# Nanobody mutations against a Rieske domain-containing protein

The target is a Rieske domain-containing protein from unclassified Mycoplasmatota, possibly a single domain of it: MLQYACDLSTLQSKNKVRLMINNRPVLLVISDGLPFAIADKCPHQGYSLFTGKYDNGIIACKEHGLQIDVRTGKIVNPLKAAALRMDESEHTIKTYELFVENDKVYFVL

The starting binder is a 114-residue nanobody (VHH): QVQLVESGGGLVQAEGSLRLSCLVSGDEKALRHVGWYRQAPGKQREFVARIYTRGFNLYADSVRGRFTISKDNSKKTLYLQMGSLQPEDTAVYYCRLIKEGVYWGQGTQVTVSS

Modelled complex:
Amino acid sequence: MLQYACDLSTLQSKNKVRLMINNRPVLLVISDGLPFAIADKCPHQGYSLFTGKYDNGIIACKEHGLQIDVRTGKIVNPLKAAALRMDESEHTIKTYELFVENDKVYFVL
Amino acid sequence: QVQLVESGGGLVQAEGSLRLSCLVSGDEKALRHVGWYRQAPGKQREFVARIYTRGFNLYADSVRGRFTISKDNSKKTLYLQMGSLQPEDTAVYYCRLIKEGVYWGQGTQVTVSS
């Protein structure tokens, strides 16, 4: 099932966009000109990632500095995760498949 | 009427290689959102590899470095080159295409014996 998210041009202009899908917050980002989507929920304590620093594919949680690869949903600074005593199950956040057609971005659910 | 037909499955020894093909017929458009999924007995269908827009490829962690997805738009064919195959790769492999809806092939069996 395809569900409309936003226009690609809007996402490219803003570089990141926060949306709700099925009552879950989702962060959409641009990395190397391509859109990606992850849960807008830091895996440590659940804070929004939207306000964190974003640099081409890596979003940093503002609260504790976990860095997440937006393409895979994986933590890329595992020493920080170890210092926070996170379980291995908390090292990956949900990613969402996107479909792009005619300047529109859709979730593939 | 889009149809997807997988081929290239079979029985192979562990550490062996196979190349799967998926022929897309009935639609002349480019292969933009195409990928491979697999389903082992008793398990849910899982993502294997996907060509993302503009040639960027995505892979499941369990296959990264061993499998390579590619396509040939002129032949309307999606490929999956599978190397270093292990018994846990045994599954029915499905081709998927997204357009106005989601289209699946019938699947091709891959069996990896130890």

The site lies mostly on the target's strands, where Leu2, Leu34, Phe36, Phe99, Val100 and Val108 offer hydrophobic surface alongside the charged loop residues Arg71, Lys74 and Glu97. Numbering is sequential along each chain and follows no antibody scheme. All structures and binding changes here come from computation, with nothing measured in the lab.

## H33M+R50Y+Y52D

H33M+R50Y+Y52D is predicted to weaken affinity greatly. In the starting binder, His33 (CDR1) rests on target Phe99 and hydrogen-bonds to the target's Val100 backbone. In CDR2, Arg50 forms a salt bridge with target Glu97, and Tyr52 covers target Leu34, Pro35 and Phe36. This candidate cannot be placed reliably, and the three mutations' effects cannot be separated.

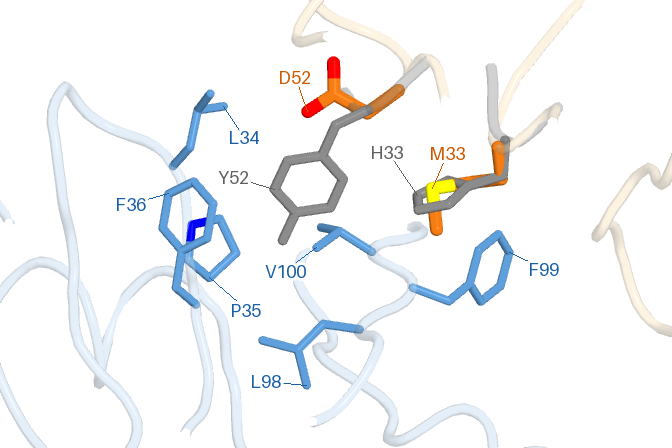
Y52D and H33M overlaid on the earlier pose near target Pro35, Phe36, Phe99 and Val100, with old side chains gray, new ones orange and target residues blue. Here and below, any dashes link polar atoms that lie close in one sampled model; a bond that most other predictions lack is treated as absent in the text.

## E100R

The E100R variant is expected to bind about as well as the best design so far, still the starting nanobody. Glutamate and arginine at this CDR3 position both only graze target Leu2, so neither charge has an evident partner.

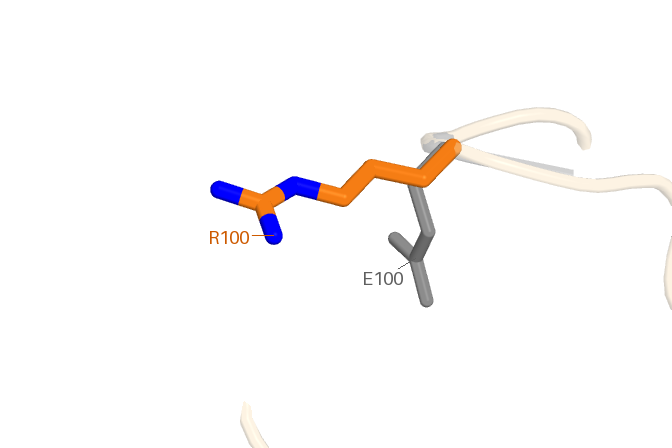
E100R, with no target residue close enough to draw.

## I98T

Consider I98T, which is predicted to worsen binding. Binder Ile98, in CDR3, sits against target Leu2, Phe99 and Val108. Threonine is smaller and brings a hydroxyl, probably a poor match for these nonpolar neighbors. The candidate's modelled position is uncertain.

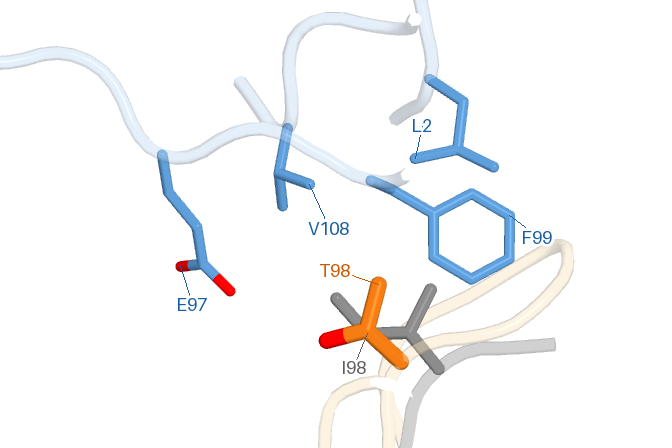
I98T beside target Leu2, Glu97, Phe99 and Val108.

## R32S+R96N+K99I

R32S+R96N+K99I sharply lowers predicted affinity. Binder Arg32 only skims target Glu101, and binder Lys99 target Leu2 and Phe99, but binder Arg96 forms a salt bridge with target Glu97. No dependable binding geometry emerges once all three positive charges go. The bridge is a plausible cause, though R96N is not tested alone.

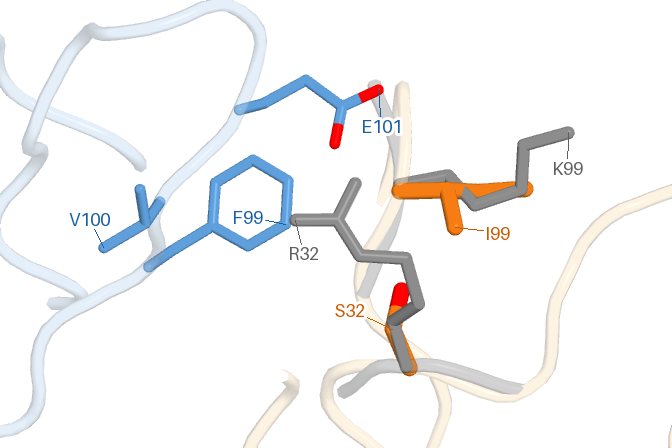
K99I and R32S overlaid on the earlier pose near target Phe99, Val100 and Glu101.

## A30T

The A30T variant is no different from the best design so far in computed binding. Neither alanine nor threonine at this CDR1 position keeps hold of the target.

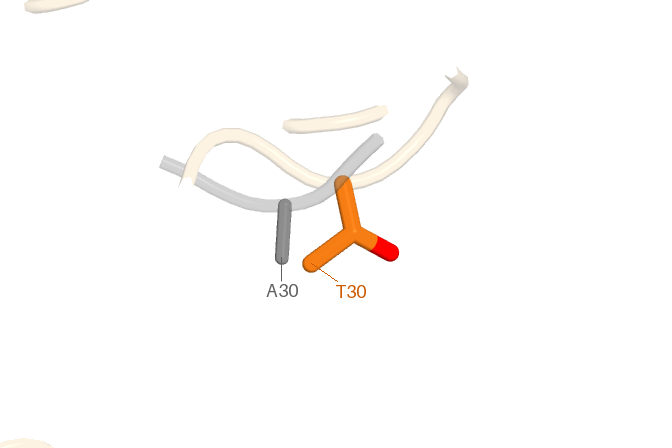
A30T, with no target residue within drawing range.

## R32E+F56L+I98M

Consider R32E+F56L+I98M, which makes predicted binding much worse. It puts a negative charge near target Glu101, removes the CDR2 ring lying against target Leu34, Phe36 and Arg71, and swaps the binder's branched Ile98 for flexible methionine. Any of these could contribute, and the modelled complex is too uncertain to tell.

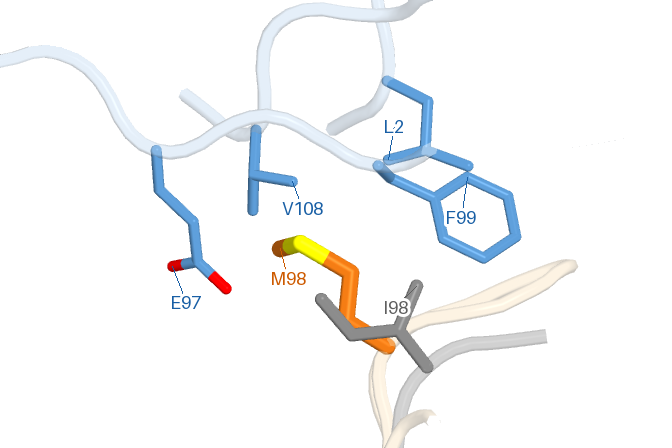
I98M overlaid on the earlier pose near target Leu2, Phe99 and Val108.

## T53Y

T53Y improves predicted affinity. Binder Thr53, in CDR2, hardly reaches target Leu34 and Val100, whereas tyrosine lies against both and extends to target Leu8. The larger ring appears to cover hydrophobic surface that threonine leaves unused.

There are losses too: binder His33 gives up its backbone hydrogen bond, binder Tyr52 leaves target Leu34, and binder Phe56 leaves target Arg71. On balance the candidate gains, and T53Y is carried forward.

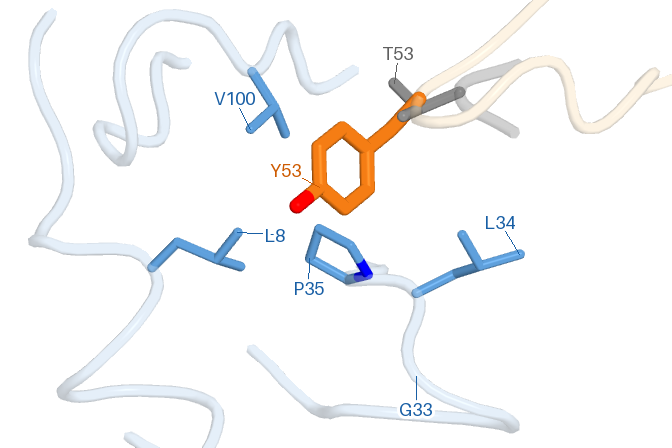
T53Y among target Leu8, Leu34, Pro35 and Val100.

## I98V

The I98V variant is modelled as a stronger binder than the best design so far. Valine keeps contact with target Phe99 and Val108 but drops Leu2, so the contacts alone do not explain the gain. Valine has nearly the shape of the threonine tried earlier, which suggests that a compact side chain suits this spot provided it is nonpolar. I98V is kept alongside T53Y.

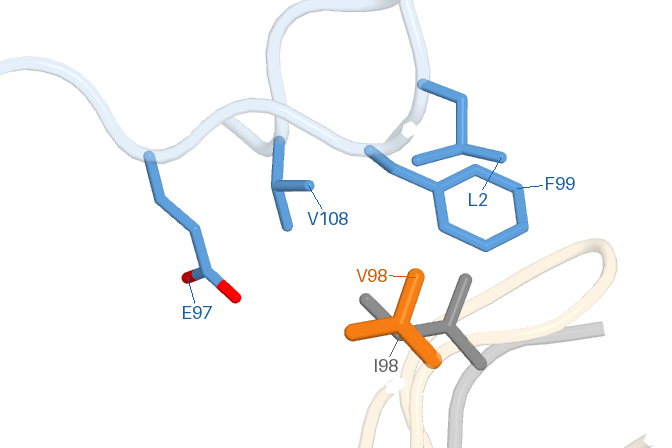
I98V beside target Leu2, Phe99 and Val108.

## F56Y+K99R+V102I

Consider F56Y+K99R+V102I, which improves predicted binding. Binder Phe56 by now contacts only target Leu34, while tyrosine also meets Phe36 and Arg71 and hydrogen-bonds to that arginine. In CDR3, Ile102 settles onto target Val108, which valine only brushed, and Arg99 stays as peripheral as the lysine it replaces.

Elsewhere, binder Lys29 gains a salt bridge with target Glu101, binder Tyr53 reaches target Pro35, and binder Val98 trades target Val108 for Leu2. No single mutation can take the credit, and all three join the best design so far.

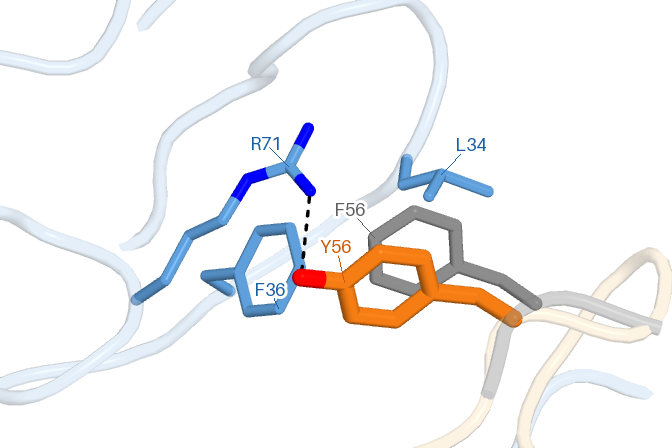
F56Y against target Leu34, Phe36 and Arg71.

## E100R, revisited

On this background, E100R weakens predicted affinity. Both side chains again make only glancing contact with target Leu2, so the contacts offer no explanation. A mutation that is neutral in one design need not stay neutral in another.

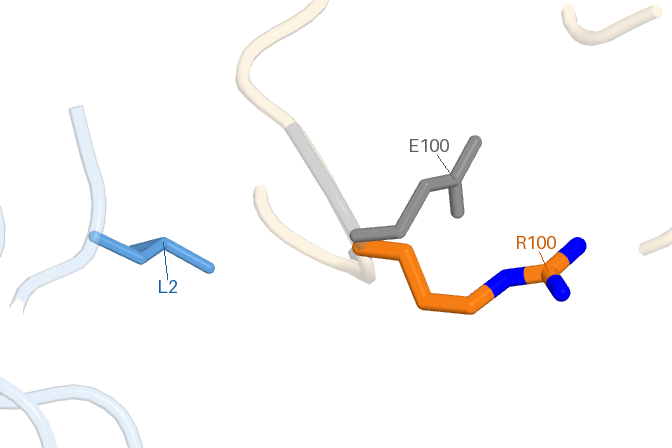
E100R near target Leu2.

## Y56W+E100W+I102M

The Y56W+E100W+I102M variant is expected to bind far more weakly than the best design so far, and it has no trustworthy placement on the target. Tryptophan lacks the hydroxyl of binder Tyr56, the residue that hydrogen-bonds to target Arg71. A second bulky ring arrives near target Leu2, and methionine replaces the isoleucine on target Val108. Each one's share of the loss is unknown.

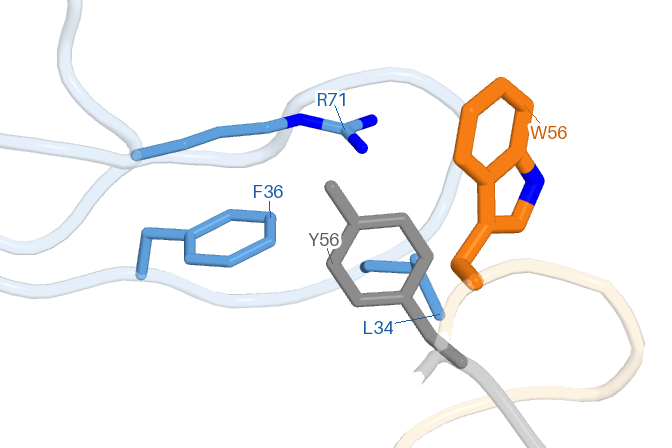
Y56W overlaid on the earlier pose near target Leu34, Phe36 and Arg71.

## V34I

Consider V34I, which leaves predicted binding essentially alone. This binder CDR1 residue has no lasting contact with the target before or after gaining a methyl group, and the mutation is not kept.

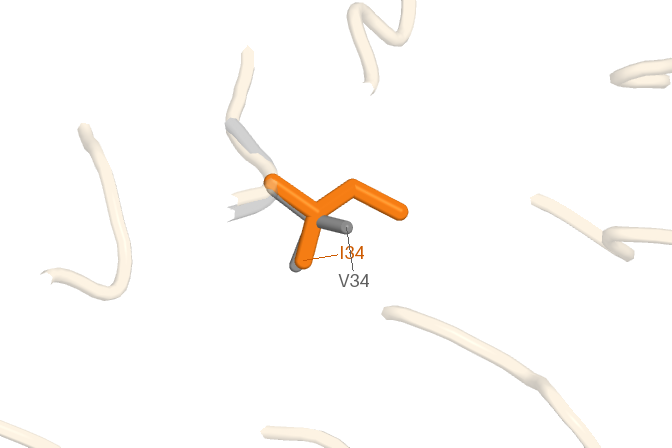
V34I, with no target residue near enough to show.

## Y52M

Y52M greatly weakens predicted affinity. Binder Tyr52 hydrogen-bonds to the backbone of target Pro35 and nestles against target Pro35, Phe36 and Leu98. Methionine retains only a faint contact with that leucine. Hydrophobicity alone seems insufficient here without tyrosine's flat ring and hydroxyl.

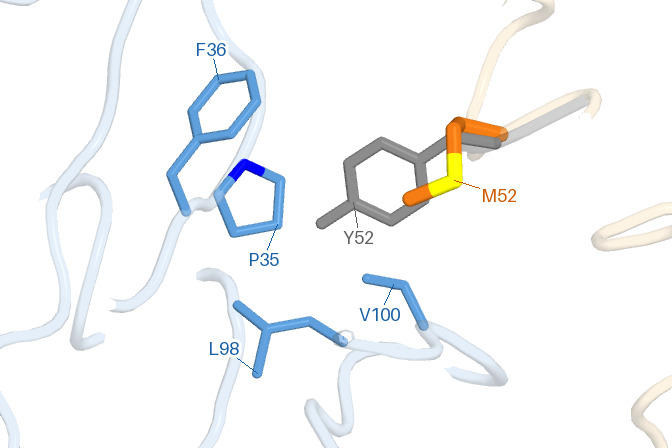
Y52M beside target Pro35, Phe36, Leu98 and Val100.

## Y56N

The Y56N variant is a much weaker binder in the prediction than the best design so far. Asparagine still meets target Leu34 but loses Phe36 and Arg71, including the hydrogen bond, and binder Tyr53 slips off target Pro35. Asparagine can form hydrogen bonds, but is probably too short to span this patch.

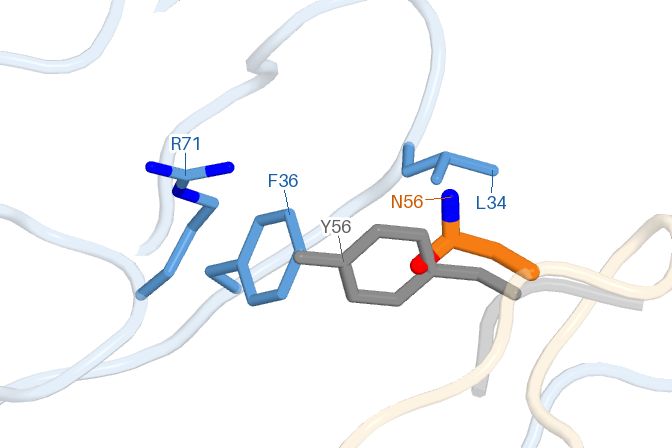
Y56N facing target Leu34, Phe36 and Arg71.

## K29P+R32N+E100R

Consider K29P+R32N+E100R, which leaves computed binding about where it was. Binder Lys29 and Arg32 both form salt bridges with target Glu101, and their replacements lose touch with the target. Binder Arg100 again only grazes target Leu2. Binder His33 moves its hydrogen bond from target Glu97 to the Val100 backbone, and binder Val98 shifts from target Leu2 to Val108.

The two bridges may be worth little, as is common for solvent-exposed ones, or the other changes may offset their loss. The candidate is not carried forward.

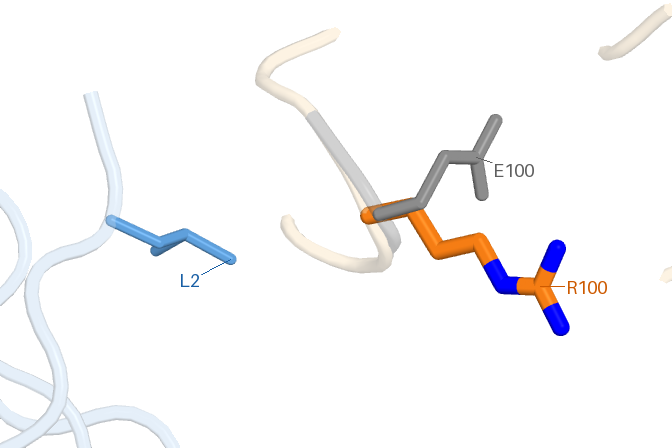
E100R in this candidate, near target Leu2.

## Y52D

Y52D alone causes a large drop in predicted affinity. Aspartate keeps none of the tyrosine's contacts with target Pro35, Phe36 and Leu98. Binder Tyr53 moves from target Leu8 and Leu34 to Leu98 and Phe99, binder Ile102 picks up target Met1, and binder Lys29 loses its salt bridge. As with methionine, the likely problem is the missing ring and backbone hydrogen bond, here compounded by a charge facing nonpolar surface.

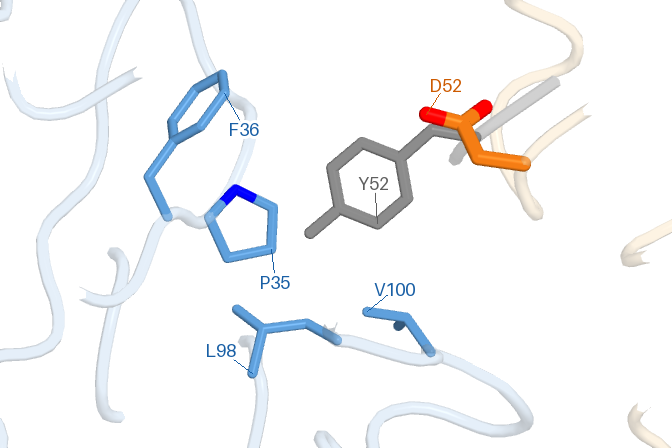
Y52D beside target Pro35, Phe36, Leu98 and Val100.

## I102M

The I102M variant is predicted to be a weaker binder than the best design so far. Binder Ile102 sits firmly on target Val108, whereas methionine brushes target Met1, Val108 and Leu109 without settling on any. One close fit appears to be worth more than several loose contacts.

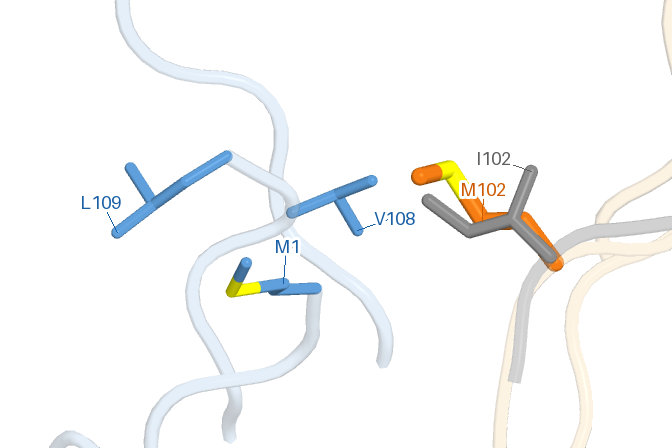
I102M near target Met1, Val108 and Leu109.

## I102L

Consider I102L, which worsens predicted binding severely. Leucine scarcely reaches target Val108. Binder Lys29 loses its salt bridge and binder Tyr56 its packing against target Arg71. Binder His33 turns from target Glu97 to Val100, while framework Tyr37 gains a hydrogen bond to that glutamate. Leucine is isoleucine's isomer, so together with I102M this suggests that branching next to the backbone matters to the fit.

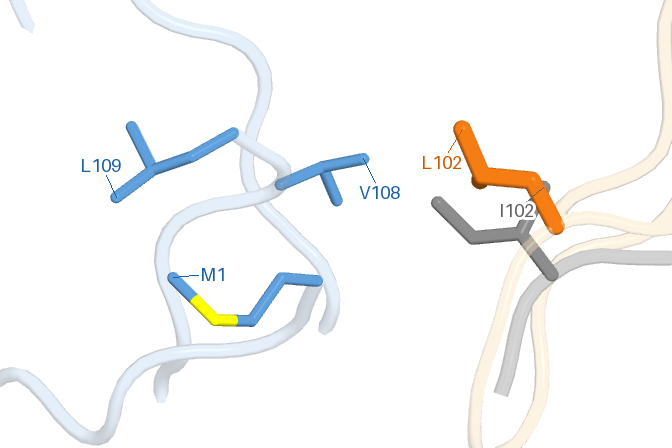
I102L near target Met1, Val108 and Leu109.

## R50K+R54H+Y56F

R50K+R54H+Y56F strongly reduces predicted affinity. Binder Lys50 keeps the salt bridge to target Glu97 but not arginine's packing against it. Binder His54 has only a slight hold on target Leu34, where Arg54 lay close. Binder Phe56 keeps target Leu34 and Arg71 but loses Phe36 and the hydrogen bond.

Binder His33 also switches its hydrogen bond to the target's Val100 backbone, and binder Val98 leaves target Leu2. Each CDR2 mutation gives something up, but none is isolated.

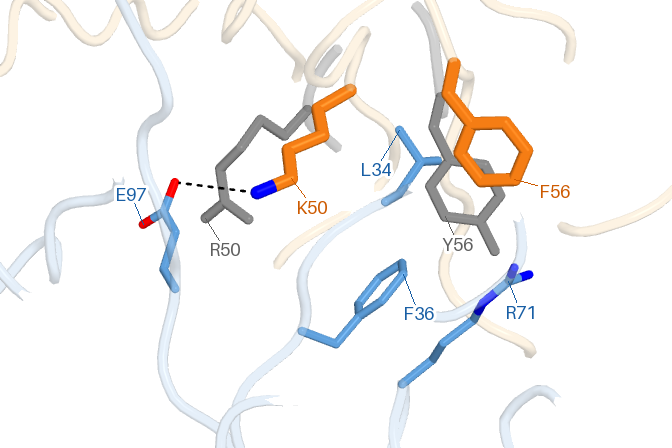
Y56F and R50K with target Leu34, Phe36, Arg71 and Glu97.

## The overall best design

The best design carries T53Y+F56Y+I98V+K99R+V102I and is predicted to bind far better than the starting nanobody, with a confidently modelled interface.

Its sequence is: QVQLVESGGGLVQAEGSLRLSCLVSGDEKALRHVGWYRQAPGKQREFVARIYYRGYNLYADSVRGRFTISKDNSKKTLYLQMGSLQPEDTAVYYCRLVREGIYWGQGTQVTVSS

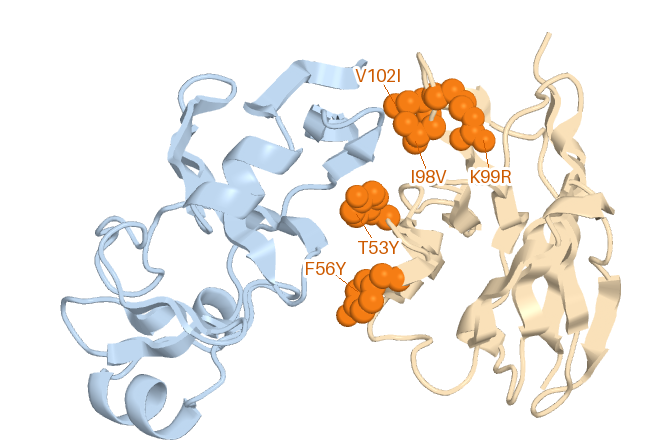
The whole final complex, with the target pale blue, the binder pale orange and side chains that differ from the start as orange spheres.

## What this target wants from a binder

The predictions favor three tyrosines in the binder's CDR2. Tyr52 lies against target Pro35, Phe36 and Leu98 and bonds to the Pro35 backbone. Tyr53 covers target Leu8, Leu34, Pro35 and Val100. Tyr56 spans target Leu34, Phe36 and Arg71, hydrogen-bonding to the last, although its advantage over phenylalanine is never tested alone.

In the binder's CDR3 they favor nonpolar side chains branched next to the backbone: valine at 98, against target Leu2 and Phe99, and isoleucine at 102, against target Val108.

Binder Arg50, Arg96 and His33 surround target Glu97. Keeping them is the cautious choice, since every candidate that changes one is predicted to bind far worse, though always with other mutations present. The binder's salt bridges to target Glu101 look more dispensable, and conservative mutations at binder positions 30 and 34 make little difference.

The predictions disfavor methionine or aspartate at binder position 52, asparagine at 56, threonine at 98, and leucine or methionine at 102. Arginine at binder position 100 offers no predicted gain and can cost affinity.